The target was a quercetin dioxygenase-like cupin family protein from Aminobacter.

Target sequence: MQVTAQAKVEIASQILWFGDNLMTIRVPASAGNDQISIIECRMPQGETTPLHVNLCEDEIIHILEGTMCFRVDGRIFLAHAGQTVMAPKGIPHTFRVDSADGATCLIVTQGGDFEQMIRQMSVPAPSATLPPKAERTPETAKRFFEICAKNNIQVIGAPLP

Starting binder: MMSKEEILEELKDYLEYLSEFMDEEELAEFLKKFGDNFINFASMNTGDEEFLEKLREYIKKFM

The two are predicted to dock like this:
Amino acid sequence: MQVTAQAKVEIASQILWFGDNLMTIRVPASAGNDQISIIECRMPQGETTPLHVNLCEDEIIHILEGTMCFRVDGRIFLAHAGQTVMAPKGIPHTFRVDSADGATCLIVTQGGDFEQMIRQMSVPAPSATLPPKAERTPETAKRFFEICAKNNIQVIGAPLP
Amino acid sequence: MMSKEEILEELKDYLEYLSEFMDEEELAEFLKKFGDNFINFASMNTGDEEFLEKLREYIKKFM
């Protein structure tokens, strides 16, 4: 089948507040037949995750703005705007946003697990702005780890120092 | 692929991290629920059952 220049698919973006981050679902896993998901993540300076493993999905992180420090399979390195980081399924990874003005990246996955975790953890964003800073408590951490586990994401270690 | 030494060091770092915002009772409750996540990860890196049991026993000290 031939795709014409006039054919287009418009996907309404959904904006969410996930912790301290603004998440925009650009392509939901349900939009195509291969369950590809694209989420744009806007993050403040110092944002980080605990060390975790995606059991069922490769995670591709493409940096749009800023600088992020990654740990993938024990190796620590910087990635800048225009660069792409690959965190294969089964491989531990984490990051920290190092740039003063924060960072923006695209996270691409296949299968829907990461997107479902984001949806379950998030509230609708009232506007395309970063949320207020939330405090980390034992209760918020337990809920985050439970929802991760439910979506085949295992938290296994500390974030980058 | 992490070595056994690296896996053990990662576990120690993880427990230290959790202790930054959890007291002893909270950590014990947390590890009863989620301690197996680390063991599952370790088992994907090694088939050494004796080592895996040592990890379980280490975690139990905090439970």
């Amino acid at each position: 089948m031939q795709v014409t220049a006039q054919a287009k698919v418009e996907i309404a973006s959904q904006i969410l507040w996930f912790g301290d981050n603004l998440m925009t679902i650009r392509v939901p896993a349900s939009a195509g037949n291969d369950q590809i998901s694209i989420i744009e993540c806007r993050m403040p300076q110092g944002e980080t995750t605990p060390l975790h493993v995606n059991l069922c999905e490769d995670e591709i992180i493409h940096i749009l703005e800023g600088t992020m420090c990654f740990r993938v399979d024990g190796r620590i390195f910087l990635a800048h705007a225009g660069q792409t980081v690959m965190a294969p399924k089964g491989i531990p990874h984490t990051f920290r946003v190092d740039s003063a003005d924060g960072a923006t990246c695209l996270i691409v996955t296949q299968g829907g697990d990461f997107e479902q975790m984001i949806r379950q953890m998030s509230v609708p964003a009232p506007s395309a702005t970063l949320p207020p800073k939330a405090e980390r408590t034992p209760e918020t951490a337990k809920r985050f780890f439970e929802i991760c586990a439910k979506n085949n994401i295992q938290v296994i270690g500390a974030p980058l120092p | 692929m992490m070595s056994k030494e690296e896996i053990l060091e990662e576990l120690k770092d993880y427990l230290e991290y959790l202790s930054e915002f959890m007291d002893e009772e909270e950590l014990a409750e947390f590890l009863k629920k989620f301690g197996d996540n680390f063991i599952n990860f370790a088992s994907m890196n090694t088939g050494d059952e004796e080592f895996l049991e040592k990890l379980r026993e280490y975690i139990k000290k905090f439970m």

Every structure and binding effect described here was predicted by computer, and none was measured.

Trial 1 made L18->K and F38->I in the starting binder, and predicted affinity declined sharply. L18 had grazed the target's F145, while F38 had rested against the target's I156. The variant had no reliable pose. Placing a charge beside an aromatic ring and shrinking a hydrophobic neighbour of I156 could each have been costly. The starting design remained the running best.

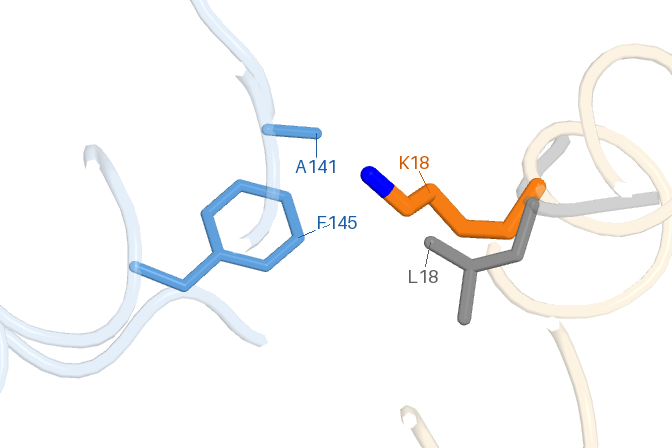
L18->K laid onto the earlier pose near the target's A141 and F145, with the old side chain gray, the new one orange and target residues blue. Here and below, any dashes link polar atoms that lie close in one sampled model; the text follows the consensus of the predictions, so the two can differ.

Carrying M1->K and Y17->W in trial 2, the binder was predicted to attach about as firmly as before. Position 1 lost a backbone hydrogen bond to the target's D73. In the first helix, W17 gave up tyrosine's hydrogen bond to the target's R136, kept A158 and P159, and reached P50 and F145 as well. Wider packing may have offset the lost bonds. Neither mutation was kept.

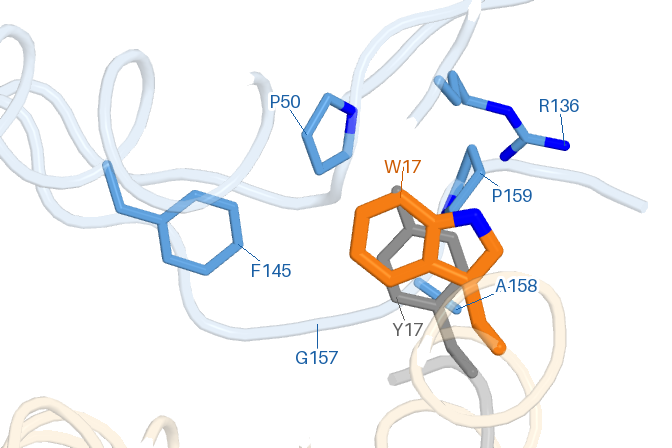
Y17->W among the target's P50, R136, F145, A158 and P159.

Trial 3 paired Y17->W with F41->Q, and the prediction was that binding strengthened. The large indole again spanned the target's P50, F145, A158 and P159. In the second helix, Q41 lay against the target's P92 and I156 as phenylalanine had, although the binder's F38 lost touch with I156. The contrast with trial 2 suggested that the accompanying mutation mattered, but tryptophan's own share remained unknown. Both mutations entered the running best.

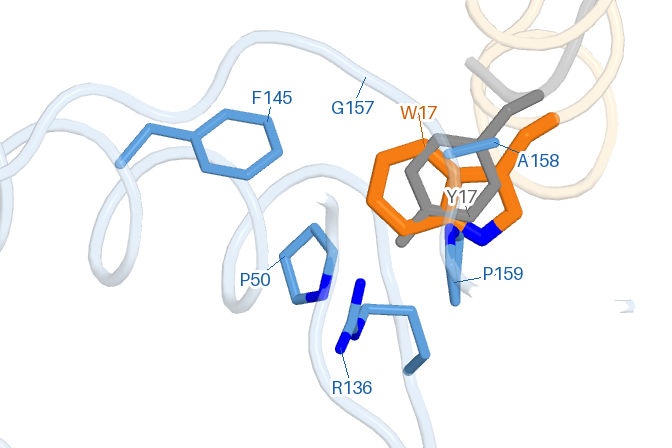
Y17->W with the target's P50, R136, F145, G157, A158 and P159.

Against the running best, the K33->L and F34->L variant of trial 4 lost on predicted affinity. K33 had formed a salt bridge with the target's E146, whereas leucine only brushed A149. L34 still met the target's F145 but no longer E146. Both mutations thus withdrew from the same glutamate, which a new contact between the binder's F30 and the target's K142 apparently could not repay. The pair was dropped.

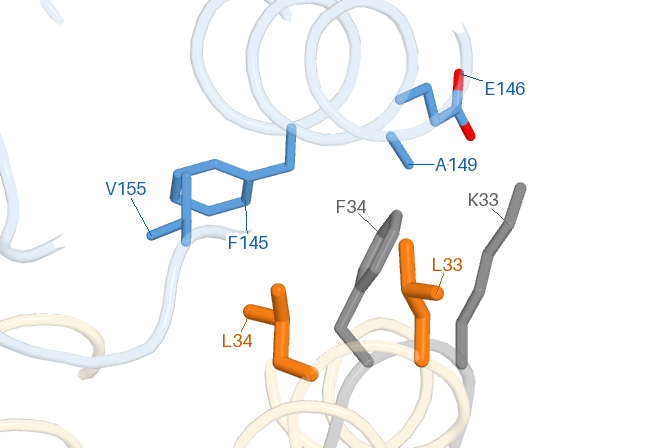
K33->L and F34->L facing the target's F145, E146, A149 and V155.

In trial 5, the computed verdict on M22->K with Q41->I was a large loss. M22, in the loop between the helices, had lightly touched the target's P138 and F145, and Q41 had covered P92 and I156. No dependable pose emerged. A charge may have suited the first patch poorly, or branched isoleucine may have fitted the second badly. Neither was retained.

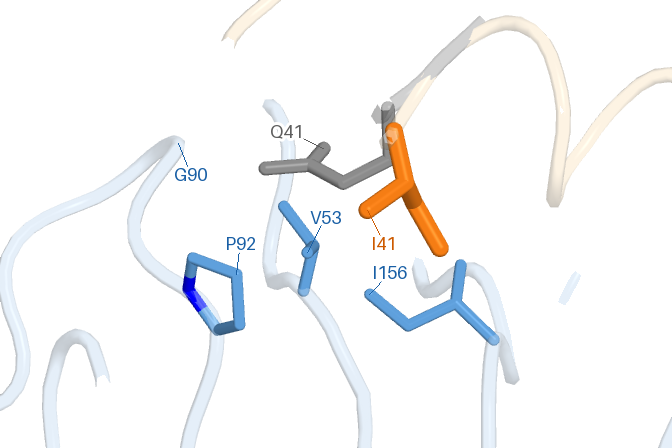
Q41->I laid onto the earlier pose beside the target's V53, G90, P92 and I156.

For the M22->F and F30->Y variant of trial 6, predicted affinity improved. Where methionine had made only glancing contact, F22 settled against the target's P138, A141, K142 and F145, all along one helix. Y30 kept its predecessor's contact with F145, and the binder's F34 gained the target's A149. A broad, rigid ring filling out the loop's contact was the likeliest explanation, though it was not tested alone. This became the running best.

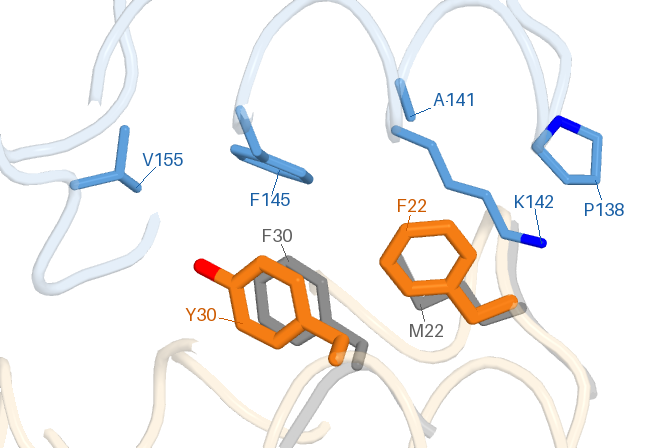
M22->F and F30->Y with the target's P138, A141, K142, F145 and V155.

With Y14->W and K33->Y, the binder of trial 7 was expected to attach much less firmly. Y14 had hydrogen-bonded to the backbone of the target's V155 and lain along V155, I156 and G157, but tryptophan kept only the last two contacts. Y33 lost the salt bridge to the target's E146 and found no stable partner. The binder's E29 also parted from the target's K142, and its F34 from F145. Extra aromatic bulk seemed a poor substitute for specific polar bonds, and the variant was discarded.

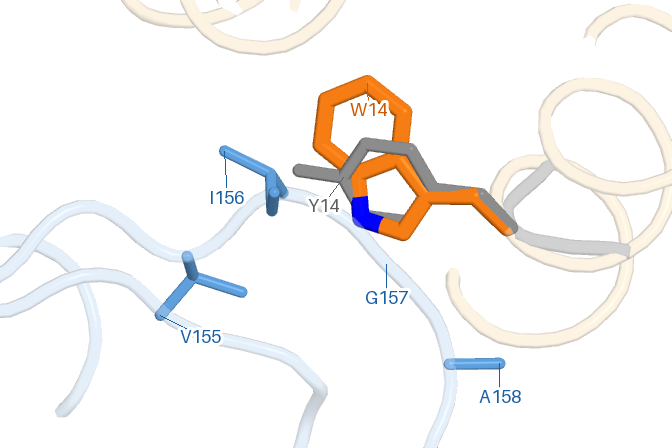
Y14->W beside the target's V155, I156, G157 and A158.

Trial 8 introduced Y14->H and L18->A, which were predicted to weaken binding greatly. Y14 had been bonded to the target's strand at V155, and L18 had leaned on the target's F145. Both replacements were smaller and may have fallen short of those partners, but without a trustworthy pose this remained an inference. The running best stood.

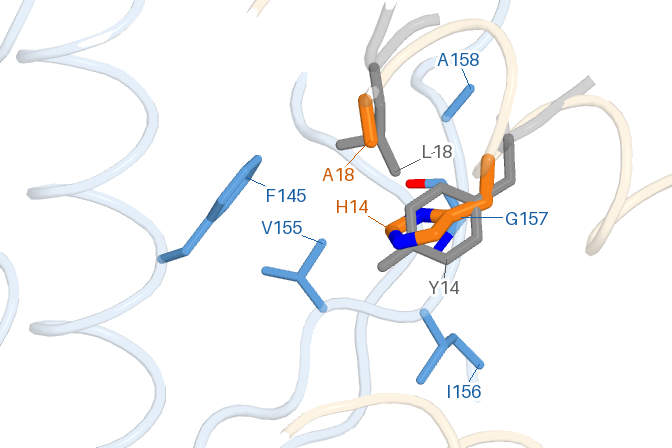
Y14->H and L18->A near the target's F145 and V155 to A158.

The W17->I and E20->W variant of trial 9 trailed the running best by a wide margin in predicted affinity. I17 touched only the target's G157, abandoning P50, F145, A158 and P159. W20 had no lasting contact to replace glutamate's salt bridge with the target's R136. The binder shifted, making new contacts with the target's Q154, K142 and E146 but breaking its bonds from E10 to R71 and from Y14 to V155. The indole at 17 had perhaps helped to hold the first helix in place. Both mutations were left behind.

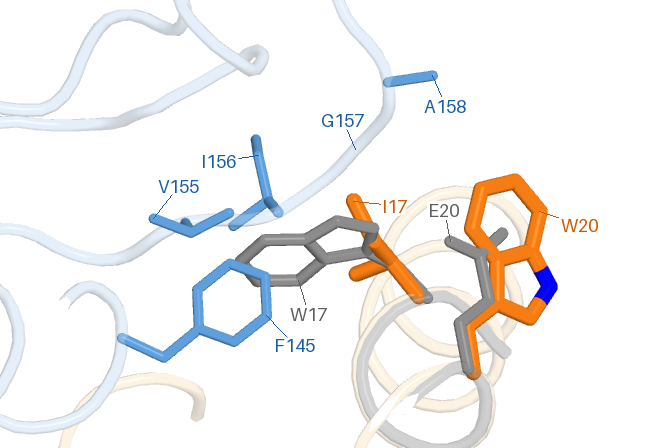
W17->I and E20->W near the target's F145 and V155 to A158, with the old binder laid onto the new pose.

For M2->Q with F21->W in trial 10, the prediction was essentially no change. Position 2 skimmed the target's R71 with either side chain. W21 kept the target's R136 and A141 while exchanging F145 for T137. This site appeared to have room for a larger ring without rewarding it, and the running best was unchanged.

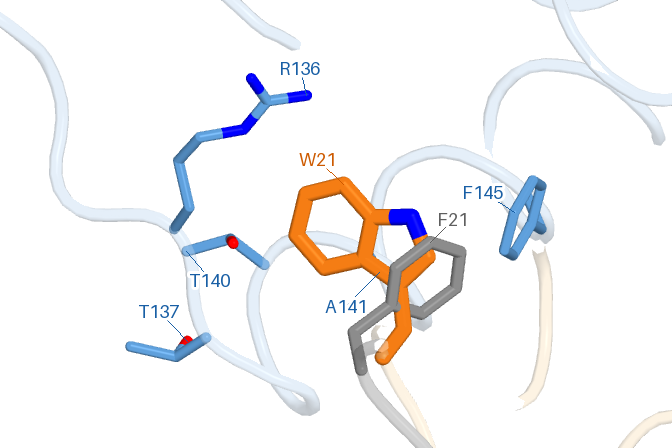
F21->W among the target's R136, T137, T140, A141 and F145.

Trial 11 made W17->G and Y30->F, and computed affinity fell steeply. Lacking a side chain, G17 retained only a faint contact with the target's F145, while F30 met F145, E146 and A149. The pose moved, bringing the binder's Y14 to the target's Q154 and again breaking the bonds to R71 and V155. Because earlier designs had accommodated F30, suspicion fell mainly on glycine, which both removed the ring and tends to destabilize helices. The variant was set aside.

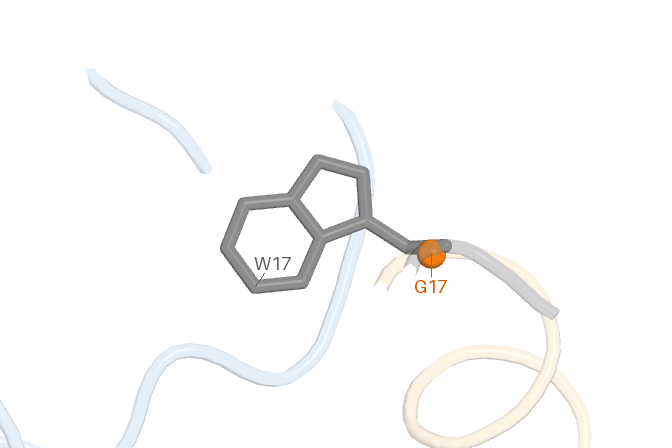
W17->G with the old binder laid onto the new pose and no target residue close enough to be drawn.

Bearing F34->Y and Q41->M in trial 12, the binder was predicted to hold the target far less firmly. Y34 kept the target's A149 but lost F145 and E146, whereas M41 touched P92 and I156 just as glutamine had. Despite gains by the binder's E10 and W17, its F21 left the target's R136, and its F22 left P138 and A141. The added hydroxyl may have disturbed the fit along the target's helix, although methionine could not be cleared. Neither mutation went forward.

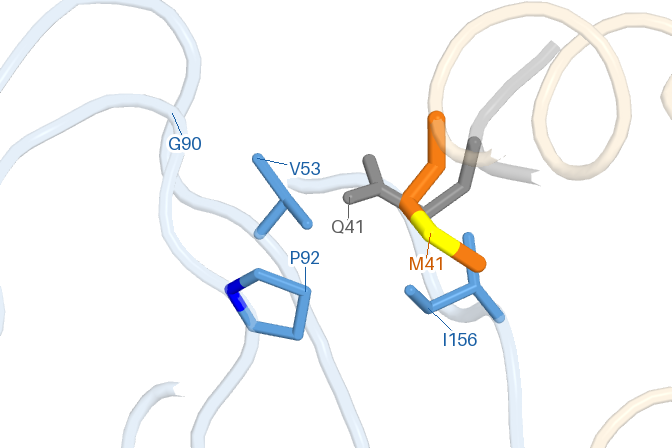
Q41->M beside the target's V53, G90, P92 and I156.

Trial 13 brought E20->L and F21->L, which were predicted to leave binding about the same. L20 lost the salt bridge to the target's R136, and L21 kept F145 but neither R136 nor A141. The binder's Y14 also packed less against the target's V155. These losses did not explain a tie, but the result suggested that contact with R136 was dispensable. The running best stayed.

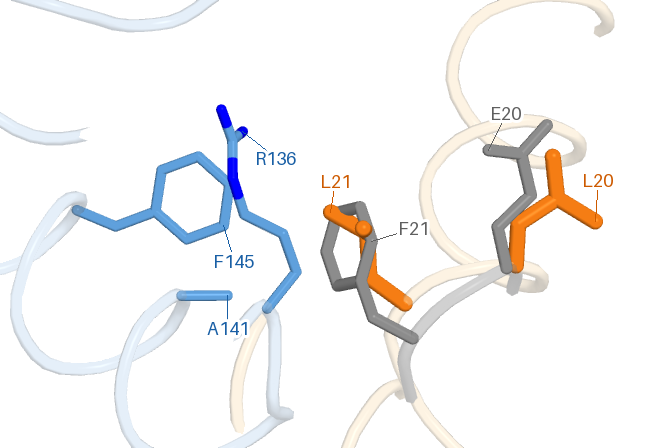
E20->L and F21->L near the target's R136, A141 and F145.

Compared with the running best, trial 14's Y14->L and W17->N variant lost heavily on predicted affinity. It removed both rings that had covered the target from V155 to P159, and no credible pose was found. Leucine could not offer tyrosine's hydrogen bond, and small, polar asparagine was presumably a poor match for the target's prolines and F145. The pair was rejected.

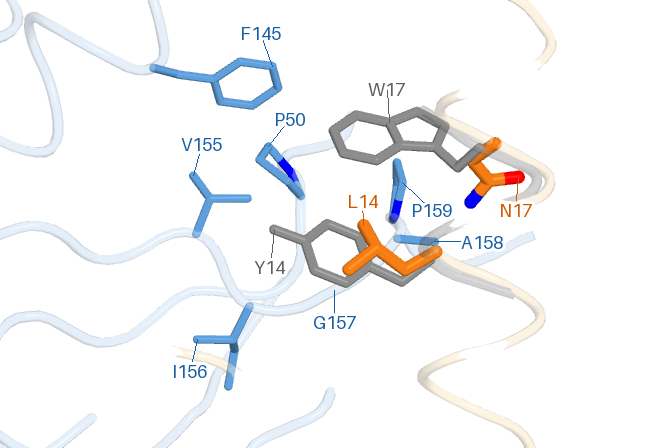
Y14->L and W17->N laid onto the earlier pose by the target's P50, F145 and V155 to P159.

The predicted effect of E10->K and Y30->Q in trial 15 was a loss. E10 had formed a salt bridge with the target's R71, and lysine instead put two positive charges close together. Q30 only grazed the target's K142 and F145, where tyrosine had sat against F145. Among other rearrangements, the binder's E26 replaced E29 as the partner of K142. Repulsion and thinner packing could both have contributed, and neither mutation was kept.

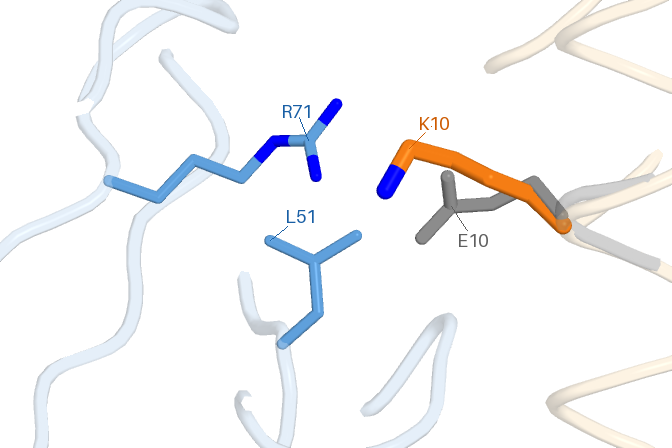
E10->K next to the target's L51 and R71.

For E10->P with E29->Q in trial 16, predicted affinity declined. The two glutamates had paired with the target's R71 and K142 respectively, and neither replacement kept a stable contact. Losing two salt bridges was a plausible cause, and proline may also have strained the first helix. The running best held.

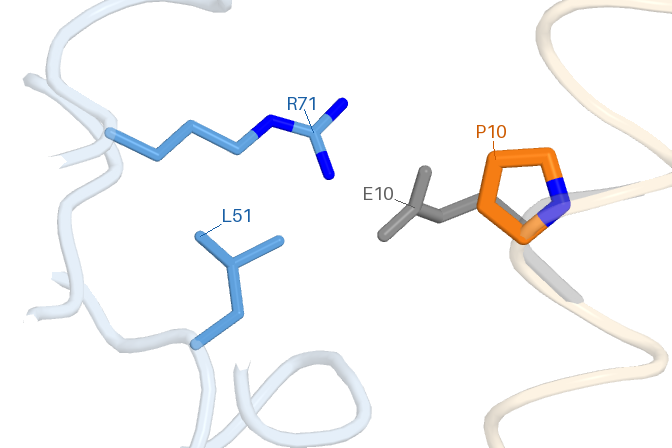
E10->P next to the target's L51 and R71.

The best design overall came from trial 6 and carried Y17->W, M22->F, F30->Y and F41->Q. It had a confidently modelled interface and was predicted to bind far better than the start.

Final binder: MMSKEEILEELKDYLEWLSEFFDEEELAEYLKKFGDNFINQASMNTGDEEFLEKLREYIKKFM

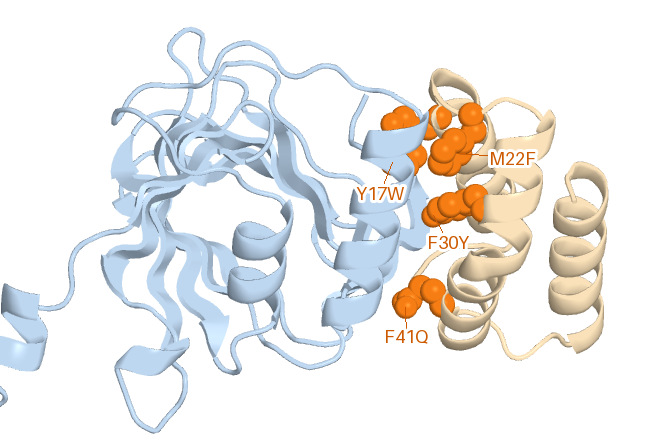
The final complex, with the target pale blue, the binder pale orange and side chains that differ from the start as orange spheres.

The predictions favored an aromatic-rich face covering the target's F145 and its stretch from V155 to P159. On the binder, this meant tyrosine at 14 to bond with the V155 backbone, a large ring at 17 to span P50, F145, A158 and P159, and phenylalanine at 22 against the helix beginning near P138. The binder's L18, Y30 and F34 completed the cover of F145, while Q41 sufficed against P92 and I156. Around this core, the predictions favored opposite charges, with the binder's E10, E29 and K33 meeting the target's R71, K142 and E146.

The binder's position 21 tolerated leucine or tryptophan, and its salt bridge from E20 appeared optional. The changes to avoid, by these predictions, were replacing Y14, F34 or K33, putting a small or nonaromatic residue at 17, and placing lysine at 10, 18 or 22. Variants with isoleucine at 38, alanine at 18, proline at 10, glutamine at 30, or isoleucine or methionine at 41 also fared worse. Since mutations always came in pairs, the preferences seen repeatedly, especially at 14 and 17, were the best supported.